# A nanobody against a bacterial Hpt domain

The starting design was a 117-residue nanobody (VHH) that sat with all three CDR loops against a helical surface of its target, a bacterial Hpt domain-containing protein. All structures and binding outcomes here were predicted by computer, and none was measured in an experiment.

Target sequence: MGTTLDEDITAREAQSTDRPVDLAHLARQTMGSRELEREVLHLFLRQTARVMPRFADPSADRVLLAHILLGSARGIGARQVAAAAERLEQVARVNPRAIERELDDLAEAIETTNSFIRTLVAA

Starting design: QVQLQESGGGLVQPGGSLRLSCAASGFTSRIFEMRWYRQAPGEEREFVAFINIRRGRTNYADSVKGRFTISRDNGKNTLYLQMNSLKPEDTAVYFCVAVDTFLRESWGQGTQVTVSS

Computed backbone of the complex, before any changes:
């Protein structure tokens, strides 16, 4: 019997309190598979690169775009991105033309998270 | 499109200093973050520093923290990198990067920094 998934999650929680990605959450979502963790993190990088430019199109469904990013962020435990995406979604439902502050906050949260992700997947 | 022009590179002795500049022009109103990257021969590009344009937040790679300072001239969209206590390991081509609110990146051509006796 080797180290269990529960033991790995506990060790990550003890070490990772202020990181942009909740690594214990990620381990739970991927059943401890490091290969799946890297794949999901790479997918998040690609998803943000694909979705964020679509906000520049005035005809885009900004509620839908924010919702996609919210789901992606929750999937990897990126709490700052999720919070920013949720705020953007809420404002866009009320006034889709008045989202510039929330979009800036989201872009900053994403770049903070993506910088951290790049260090993880490069290792 | 954003156009970036780096300058200020050169040859310097270990322990010396250089200040890099990067002038941004074109559609600069949506730039929210500017960065420095570097690439040594035969190596992958390495993050050096960023500055958030609107909030002024900065961050640095561990290898340069305490030696390098990123800054900008708010009115001119000019980015700077003050490099102090230079080491041979800092030898690289340094690239300026602008990131807009839609996460689109614009890259400069780069400027060579060589730290050698």
């Amino acid at each position: 019997m080797g180290t269990t998934l529960d033991e790995d999650i506990t060790a990550r929680e003890a070490q990772s309190t202020d990181r942009p990605v909740d690594l214990a959450h990620l381990a739970r979502q991927t059943m401890g598979s490091r290969e799946l963790e890297r794949e999901v993190l790479h997918l998040f990088l690609r998803q943000t690169a694909r979705v964020m430019p679509r906000f520049a199109d005035p005809s885009a469904d900004r509620v839908l775009l924010a919702h996609i990013l919210l789901g992606s962020a929750r999937g990897i435990g990126a709490r700052q991105v999720a919070a920013a995406a949720e705020r953007l979604e809420q404002v866009a439902r009320v006034n889709p033309r008045a989202i510039e502050r929330e979009l800036d906050d989201l872009a900053e949260a994403i770049e903070t998270t993506n910088s951290f992700i790049r260090t993880l997947v490069a290792a | 499109q954003v156009q970036l022009q780096e300058s200020g590179g050169g040859l310097v002795q270990p322990g010396g200093s250089l200040r890099l500049s990067c002038a941004a022009s074109g559609f600069t109103s949506r730039i929210f973050e500017m960065r420095w990257y570097r690439q040594a021969p035969g190596e992958e590009r390495e993050f050096v520093a960023f500055i958030n344009i609107r909030r002024g937040r900065t961050n640095y790679a561990d290898s340069v923290k305490g030696r390098f300072t990123i800054s900008r001239d708010n009115g001119k969209n000019t980015l700077y990198l003050q490099m102090n206590s230079l080491k041979p390991e800092d030898t690289a081509v340094y690239f300026c990067v602008a990131v807009d609110t839609f996460l689109r990146e614009s890259w400069g051509q780069g400027t060579q920094v060589t730290v050698s006796s």

Numbering runs sequentially along each chain rather than following an antibody scheme. Edits always refer to the binder.

In CDR3, the binder's F102 lay against target F55, A56 and L103, its own L103 against target T48, M52, A107, I110 and E111, and its T101 against target D104. In CDR2, R55 and R57 formed salt bridges with target E108. In CDR1, F32 rested on target A107 and E111, while R35 paired with that same glutamate. Like charges also came close: binder E33 to target E111, and binder R35 to target R118.

## The loops along the helical face

Round 1 combined F32→I, E33→H and F102→M. Predicted affinity was severely compromised. The variant could not be placed reliably, so there were no new contacts to read. Two aromatic rings had gone at once, one from target A107 and E111 and one from the patch around target F55. Either loss might have mattered, as might the histidine.

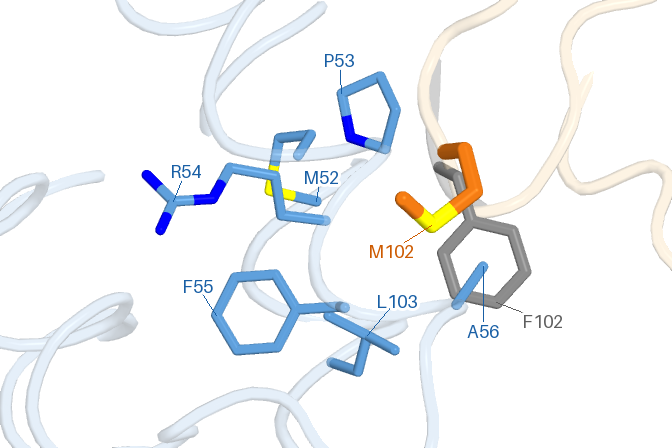
F102→M is shown with the variant laid onto the earlier pose near target M52, F55, A56 and L103, with the old side chain gray, the new one orange and target residues blue. Here and below, any dashes link polar atoms that lie close in one sampled model; the discussion ignores those that don't recur across predictions.

Round 2 made E33→Q, V99→I and T101→N. Judged against the starting design, the trio conferred better predicted binding, and it became the best design so far. Glutamine removed the negative charge beside target E111. N101 hydrogen-bonded to target E100 and D104 and lay against target L103 and D104, where threonine had met only D104. Binder N52 also gained a hydrogen bond to target E108, while position 99 made no lasting contact before or after. Less repulsion and a better-connected CDR3 were both plausible causes, but no edit was tested alone.

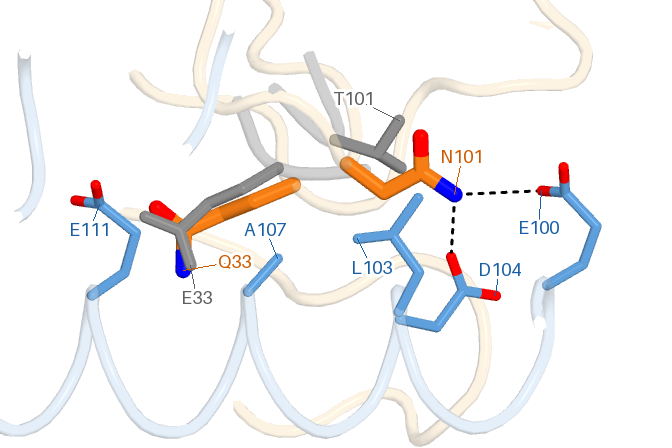
T101→N and E33→Q are shown with target E100, L103, D104, A107 and E111.

Round 3 introduced R54→F and R104→Y. With these edits, the complex was predicted to form far less readily, and the pair was dropped. Binder R54 had by then formed a salt bridge with target D104, whereas binder R104 only grazed target A56. No dependable pose emerged. Losing the charge pair was the likelier explanation, though the tyrosine could not be cleared.

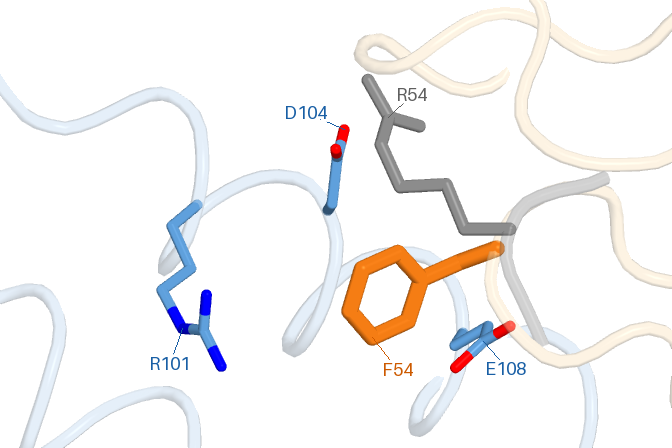
R54→F is shown near target R101, D104 and E108, with the variant laid onto the earlier pose.

## CDR3 beside target E100 and D104

Round 4 tested N101→L alone. In predicted binding, the variant was improved, and the leucine was kept. It gave up asparagine's hydrogen bonds and instead nestled against target E100, L103 and D104. Binder R54 also settled against target D104, although close to the like-charged target R101. Acidic side chains have nonpolar carbons behind their charged tips, and covering these along with a neighboring leucine was apparently worth more than the lost bonds.

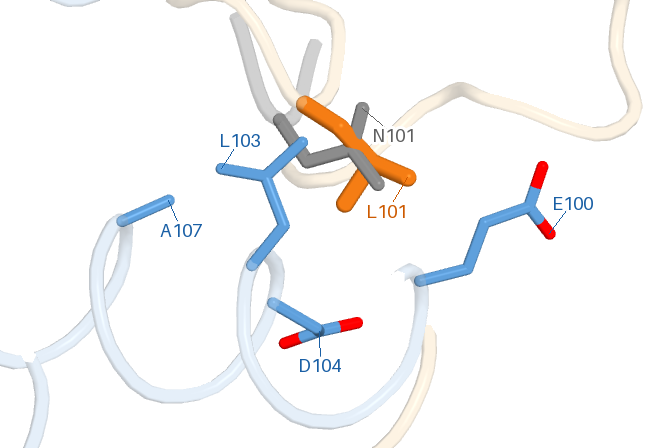
N101→L is shown with target E100, L103, D104 and A107.

Round 5 paired R30→K with L101→Y. This variant was predicted to bind better, and both edits were carried forward. Tyrosine covered the same target residues as leucine, while K30 did not keep arginine's salt bridge to target E100. Elsewhere, binder N52 came to rest against target E108, and binder F102 lost touch with target L103. The broader ring may have covered its site more fully, but this round could not divide the credit.

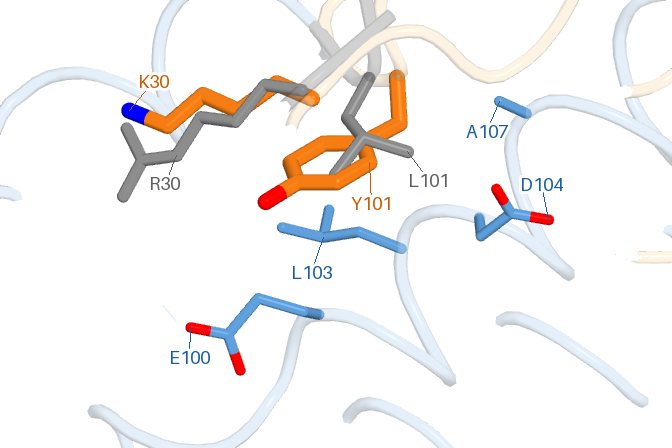
L101→Y and R30→K are shown with target E100, L103, D104 and A107.

Round 6 made R55→G and Y101→E. Together the substitutions sharply reduced predicted affinity and were discarded. Binder R55 had bridged to target D105 and E108, and glycine offered nothing in its place. The nanobody adopted a different pose, with E101 against target L43. Removing a positive charge and adding a negative one probably both suited this acidic surface poorly.

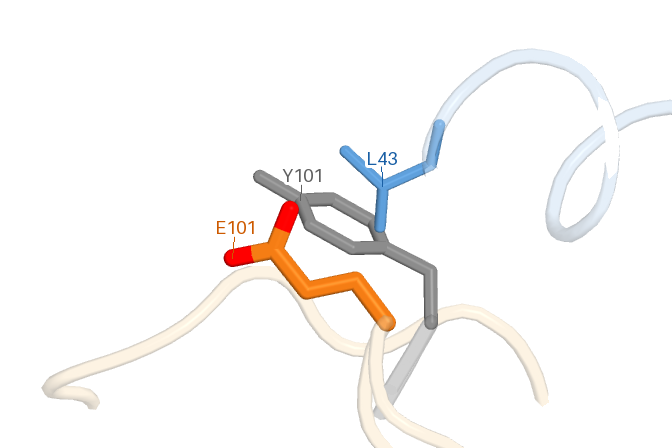
Y101→E is shown beside target L43, with the old binder laid onto the new pose.

Round 7 exchanged the neighboring aromatics through Y101→F and F102→Y. Predicted affinity fell steeply, so the best design so far stood. Y101 had covered target E100, L103 and D104, and F102 had covered target F55 and A56, but the variant found no trustworthy placement. Chemically, only a hydroxyl had moved from one ring to the next. It may have been unwelcome against the nonpolar F55 patch, missed at position 101, or both.

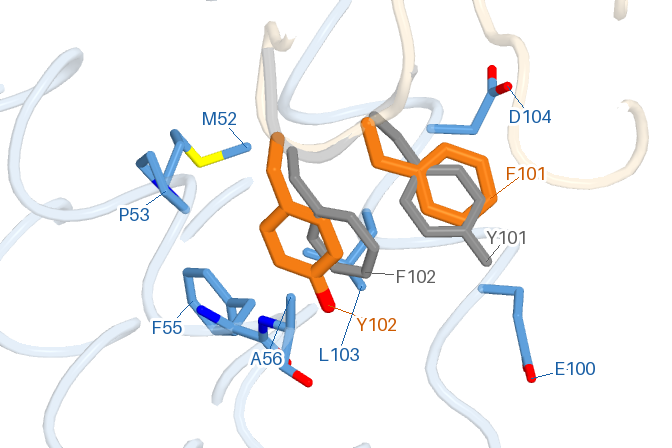
F102→Y and Y101→F are shown near target F55, A56, E100, L103 and D104, with the variant laid onto the earlier pose.

Round 8 tried Y101→W. Compared with the best design so far, it conferred stronger predicted binding and took over that role. Tryptophan retained the contacts with target E100, L103 and D104 and added a hydrogen bond to D104, although binder L103 lost contact with target A107. An indole offers both a wide nonpolar face and an NH donor, so it seemed to unite the coverage of leucine with some of the hydrogen bonding of asparagine.

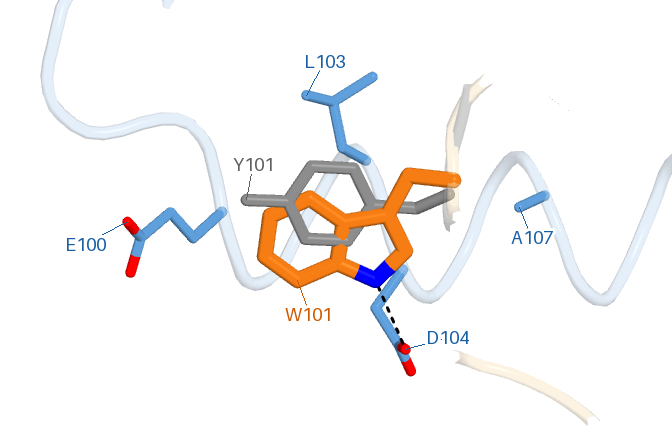
Y101→W is shown with target E100, L103, D104 and A107.

## CDR2 and target E108

Round 9 combined K30→R, N52→R and W101→S. After these edits, the modelled complex formed much less readily, and none was kept. On paper much was gained: R30 bridged to target E100, R52 bridged to target E108, and binder F102 and L103 picked up nonpolar contacts. Serine even preserved a hydrogen bond to target D104 and contact with target L103. However, it no longer lay across E100 and D104, which suggested that new charge pairs could not make up for the missing ring.

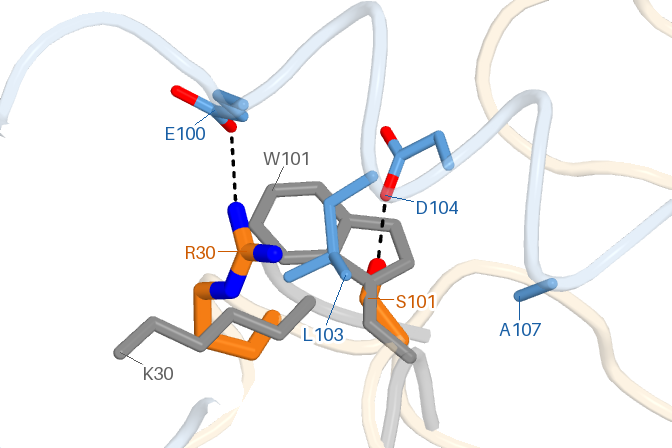
W101→S and K30→R are shown with target E100, L103, D104 and A107.

Round 10 isolated N52→R. Predicted binding was impaired, so asparagine stayed. Arginine still rested against target E108 and replaced the hydrogen bond with a salt bridge, a change that does not by itself explain the decline. Binder R55 already paired with E108, so another long cation may have crowded the site. The drop was milder than in round 9, implicating that round's other edits too.

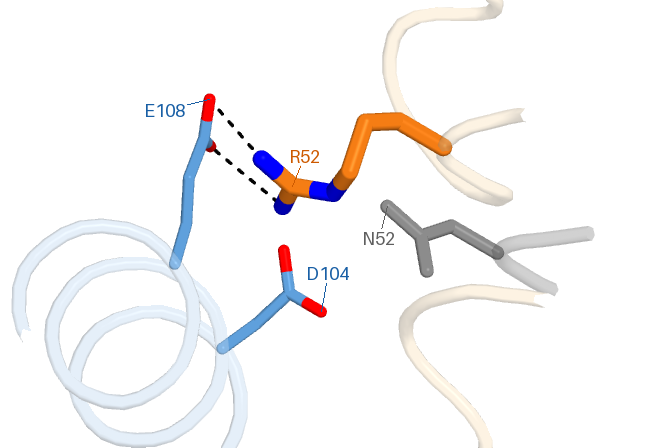
N52→R is shown with target D104 and E108.

## CDR1 and the CDR3 tip

Round 11 made the single edit F32→I. The variant was expected to bind far worse and was set aside. Phenylalanine had spread across target A107, E108 and E111, whereas isoleucine ended up against target L36 in a different pose. Being hydrophobic was evidently not enough, and a flat ring probably fitted over the small alanine better than a branched chain. This edit could have been sufficient to cause the drop in round 1.

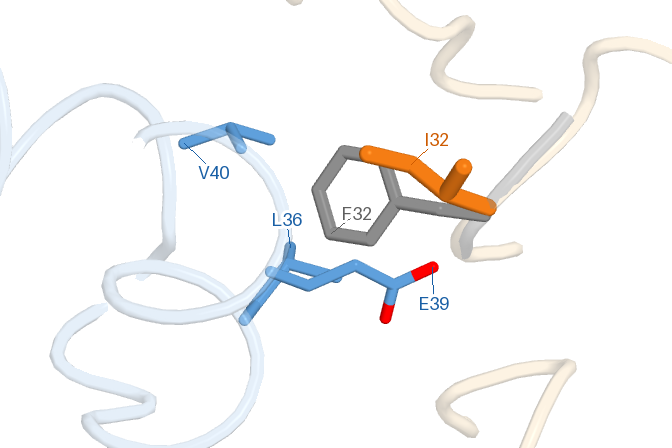
F32→I is shown with target L36, E39 and V40, with the old binder laid onto the new pose.

Round 12 joined K30→R to F32→I. These substitutions greatly lowered predicted affinity, and neither was adopted. The pose shifted, and I32 again met target L36 instead of the surface around A107. Neither lysine nor arginine at position 30 held a lasting contact, so the arginine offered no visible compensation.

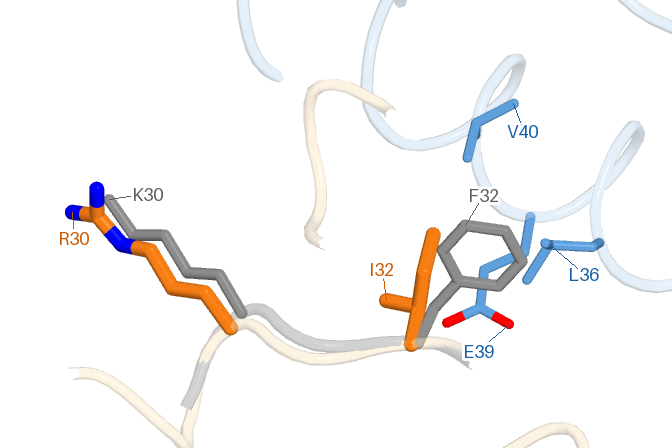
F32→I and K30→R are shown with target L36, E39 and V40, with the old binder laid onto the new pose.

Round 13 introduced F32→L, F102→L and L103→I. Predicted affinity was badly compromised, and the best design so far was retained. The original side chains had covered the A107 region, the F55 and A56 patch, and M52 of the target, respectively. All the replacements were hydrophobic, yet no reliable pose resulted. Shape therefore seemed to matter, though the blame could not be assigned to one position.

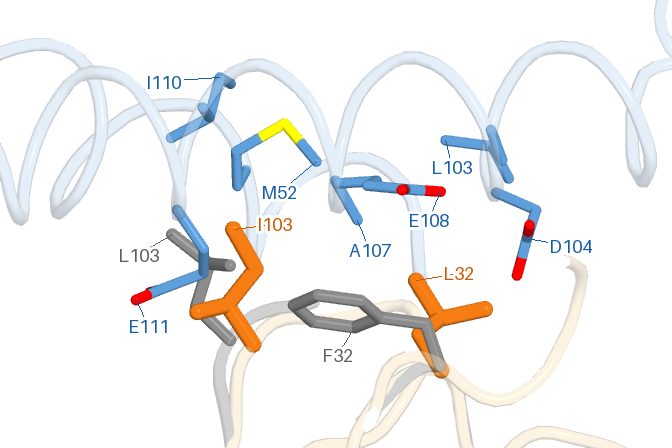
L103→I and F32→L are shown near target M52, A107, E108, I110 and E111, with the variant laid onto the earlier pose.

Round 14 tested W101→E. Against the best design so far, it conferred weaker predicted binding, and tryptophan remained. The contacts with target E100, L103 and D104 gave way to one with target L43 in another pose, as in round 6. A carboxylate between two acidic target residues would be repelled, which may explain the relocation.

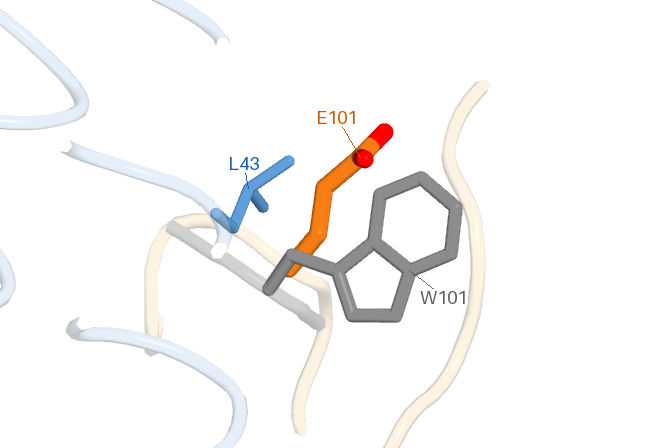
W101→E is shown beside target L43, with the old binder laid onto the new pose.

Round 15 made K30→R alone. The complex was predicted to form about as readily as before, and lysine stayed. Neither side chain engaged the target steadily. This indifference suggested that tyrosine had driven the gain in round 5, although position 101 now held a different residue.

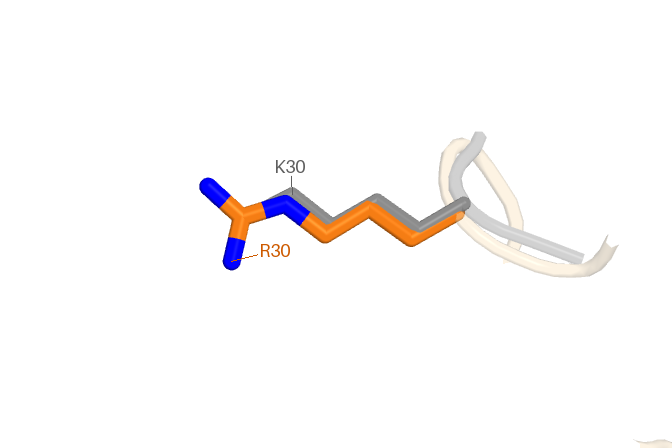
K30→R is shown with no target residue close enough to be drawn.

Round 16 tried R35→N. Predicted binding was essentially unchanged, and the edit was not carried forward. The salt bridge to target E111 disappeared, binder L103 gained contact with target T48, and binder N52 no longer rested against target E108. Either these changes balanced out or the bridge had contributed little, as can happen when water competes for both charges.

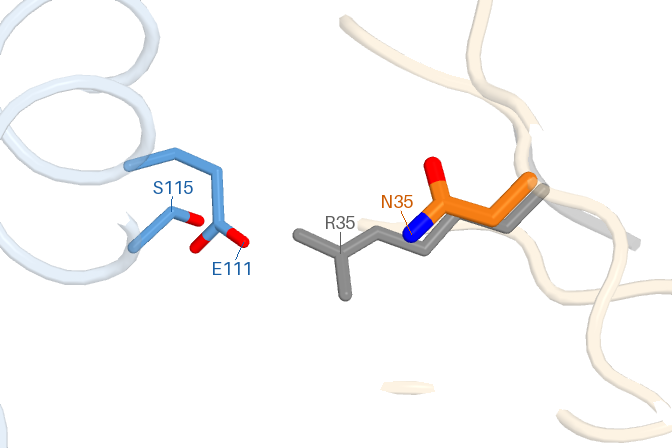
R35→N is shown with target E111 and S115.

## The loops around target D104

Round 17 combined N52→R and W101→N. This variant was predicted to bind much worse and was not kept. In a shifted pose, N101 merely brushed target M52, L103, D104 and A107. R52 bridged to target E108 and touched E111, and binder F102 and L103 gained contacts. However, binder R54 lost its seat against target D104 and its bridge to D105, and binder R35 approached the like-charged target R118. Since N52→R alone had cost less, losing tryptophan probably deepened the decline.

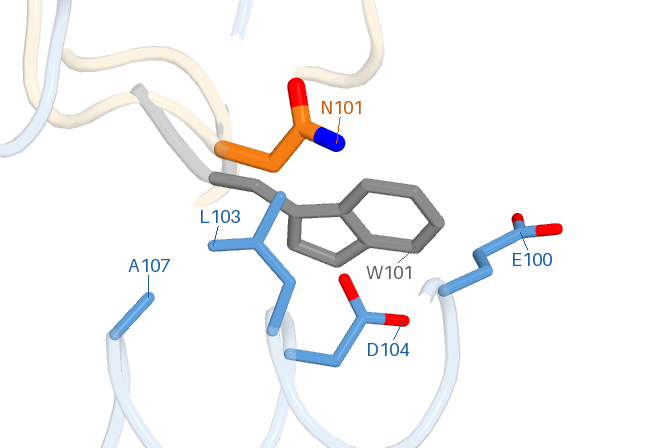
W101→N is shown with target E100, L103, D104 and A107.

Round 18 tested R54→S. The substitution strongly reduced predicted affinity, so arginine remained. It had lain against target D104 and formed salt bridges with D104 and D105, while serine managed only a hydrogen bond to D104. Neither relief from the nearby target R101 nor a new contact between binder F102 and target M52 made up the difference. As round 3 had suggested, this site seemed to need a long, positive side chain.

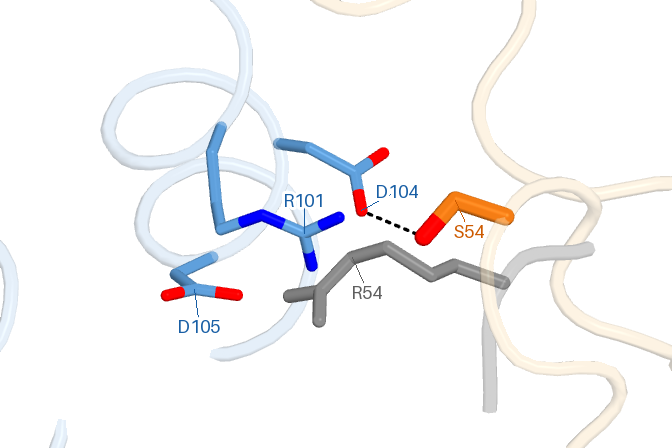
R54→S is shown with target R101, D104 and D105.

Round 19 made Q33→N, F102→I and L103→F. Predicted affinity dropped heavily, and the edits were discarded. Binder Q33 had only skimmed target E111, while F102 had covered target F55 and A56 and binder L103 had met target M52. Without a credible pose the cause stayed uncertain, but moving the ring one place along CDR3 was more suspect than shortening the glutamine.

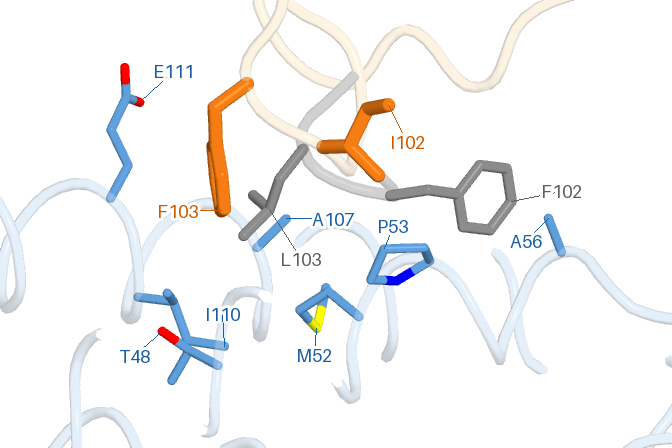
L103→F and F102→I are shown near target T48, M52, A56, A107 and I110, with the variant laid onto the earlier pose.

## The interface as a whole

The overall best was the round 8 design, which differed from the start by R30→K, E33→Q, V99→I and T101→W. It was predicted to bind far better than the starting design, with a confidently modelled interface.

Final design: QVQLQESGGGLVQPGGSLRLSCAASGFTSKIFQMRWYRQAPGEEREFVAFINIRRGRTNYADSVKGRFTISRDNGKNTLYLQMNSLKPEDTAVYFCVAIDWFLRESWGQGTQVTVSS

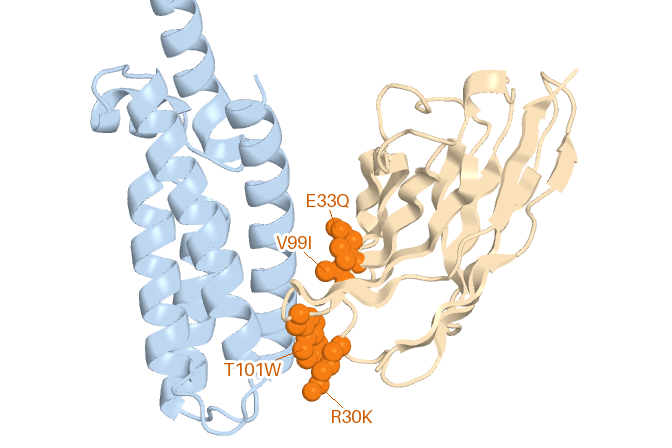
The final complex is shown with the target pale blue, the binder pale orange and the side chains that differ from the start as orange spheres.

The predictions favored a binder that laid broad rings on the target's helices and met its acidic residues with well-placed arginines. At binder position 101 they preferred tryptophan, covering target E100, L103 and D104 while hydrogen-bonding to D104. Position 32 needed phenylalanine rather than isoleucine over target A107, E108 and E111. Binder F102 and L103 covered target F55, A56 and M52, and every variant that altered them fared poorly, though always alongside other edits.

In CDR2, the predictions favored arginine at position 54 for target D104 and D105, probably arginine at 55 for D105 and E108, and asparagine over arginine at 52. Binder R57 hydrogen-bonded to target T112 but was never varied. Positions 30 and 35 tolerated the replacements tried, and a neutral residue at 33 was compatible with the gains. What the predictions argued against was an acidic or small polar residue at 101, the loss of the rings or of R54, and the assumption that another salt bridge must help.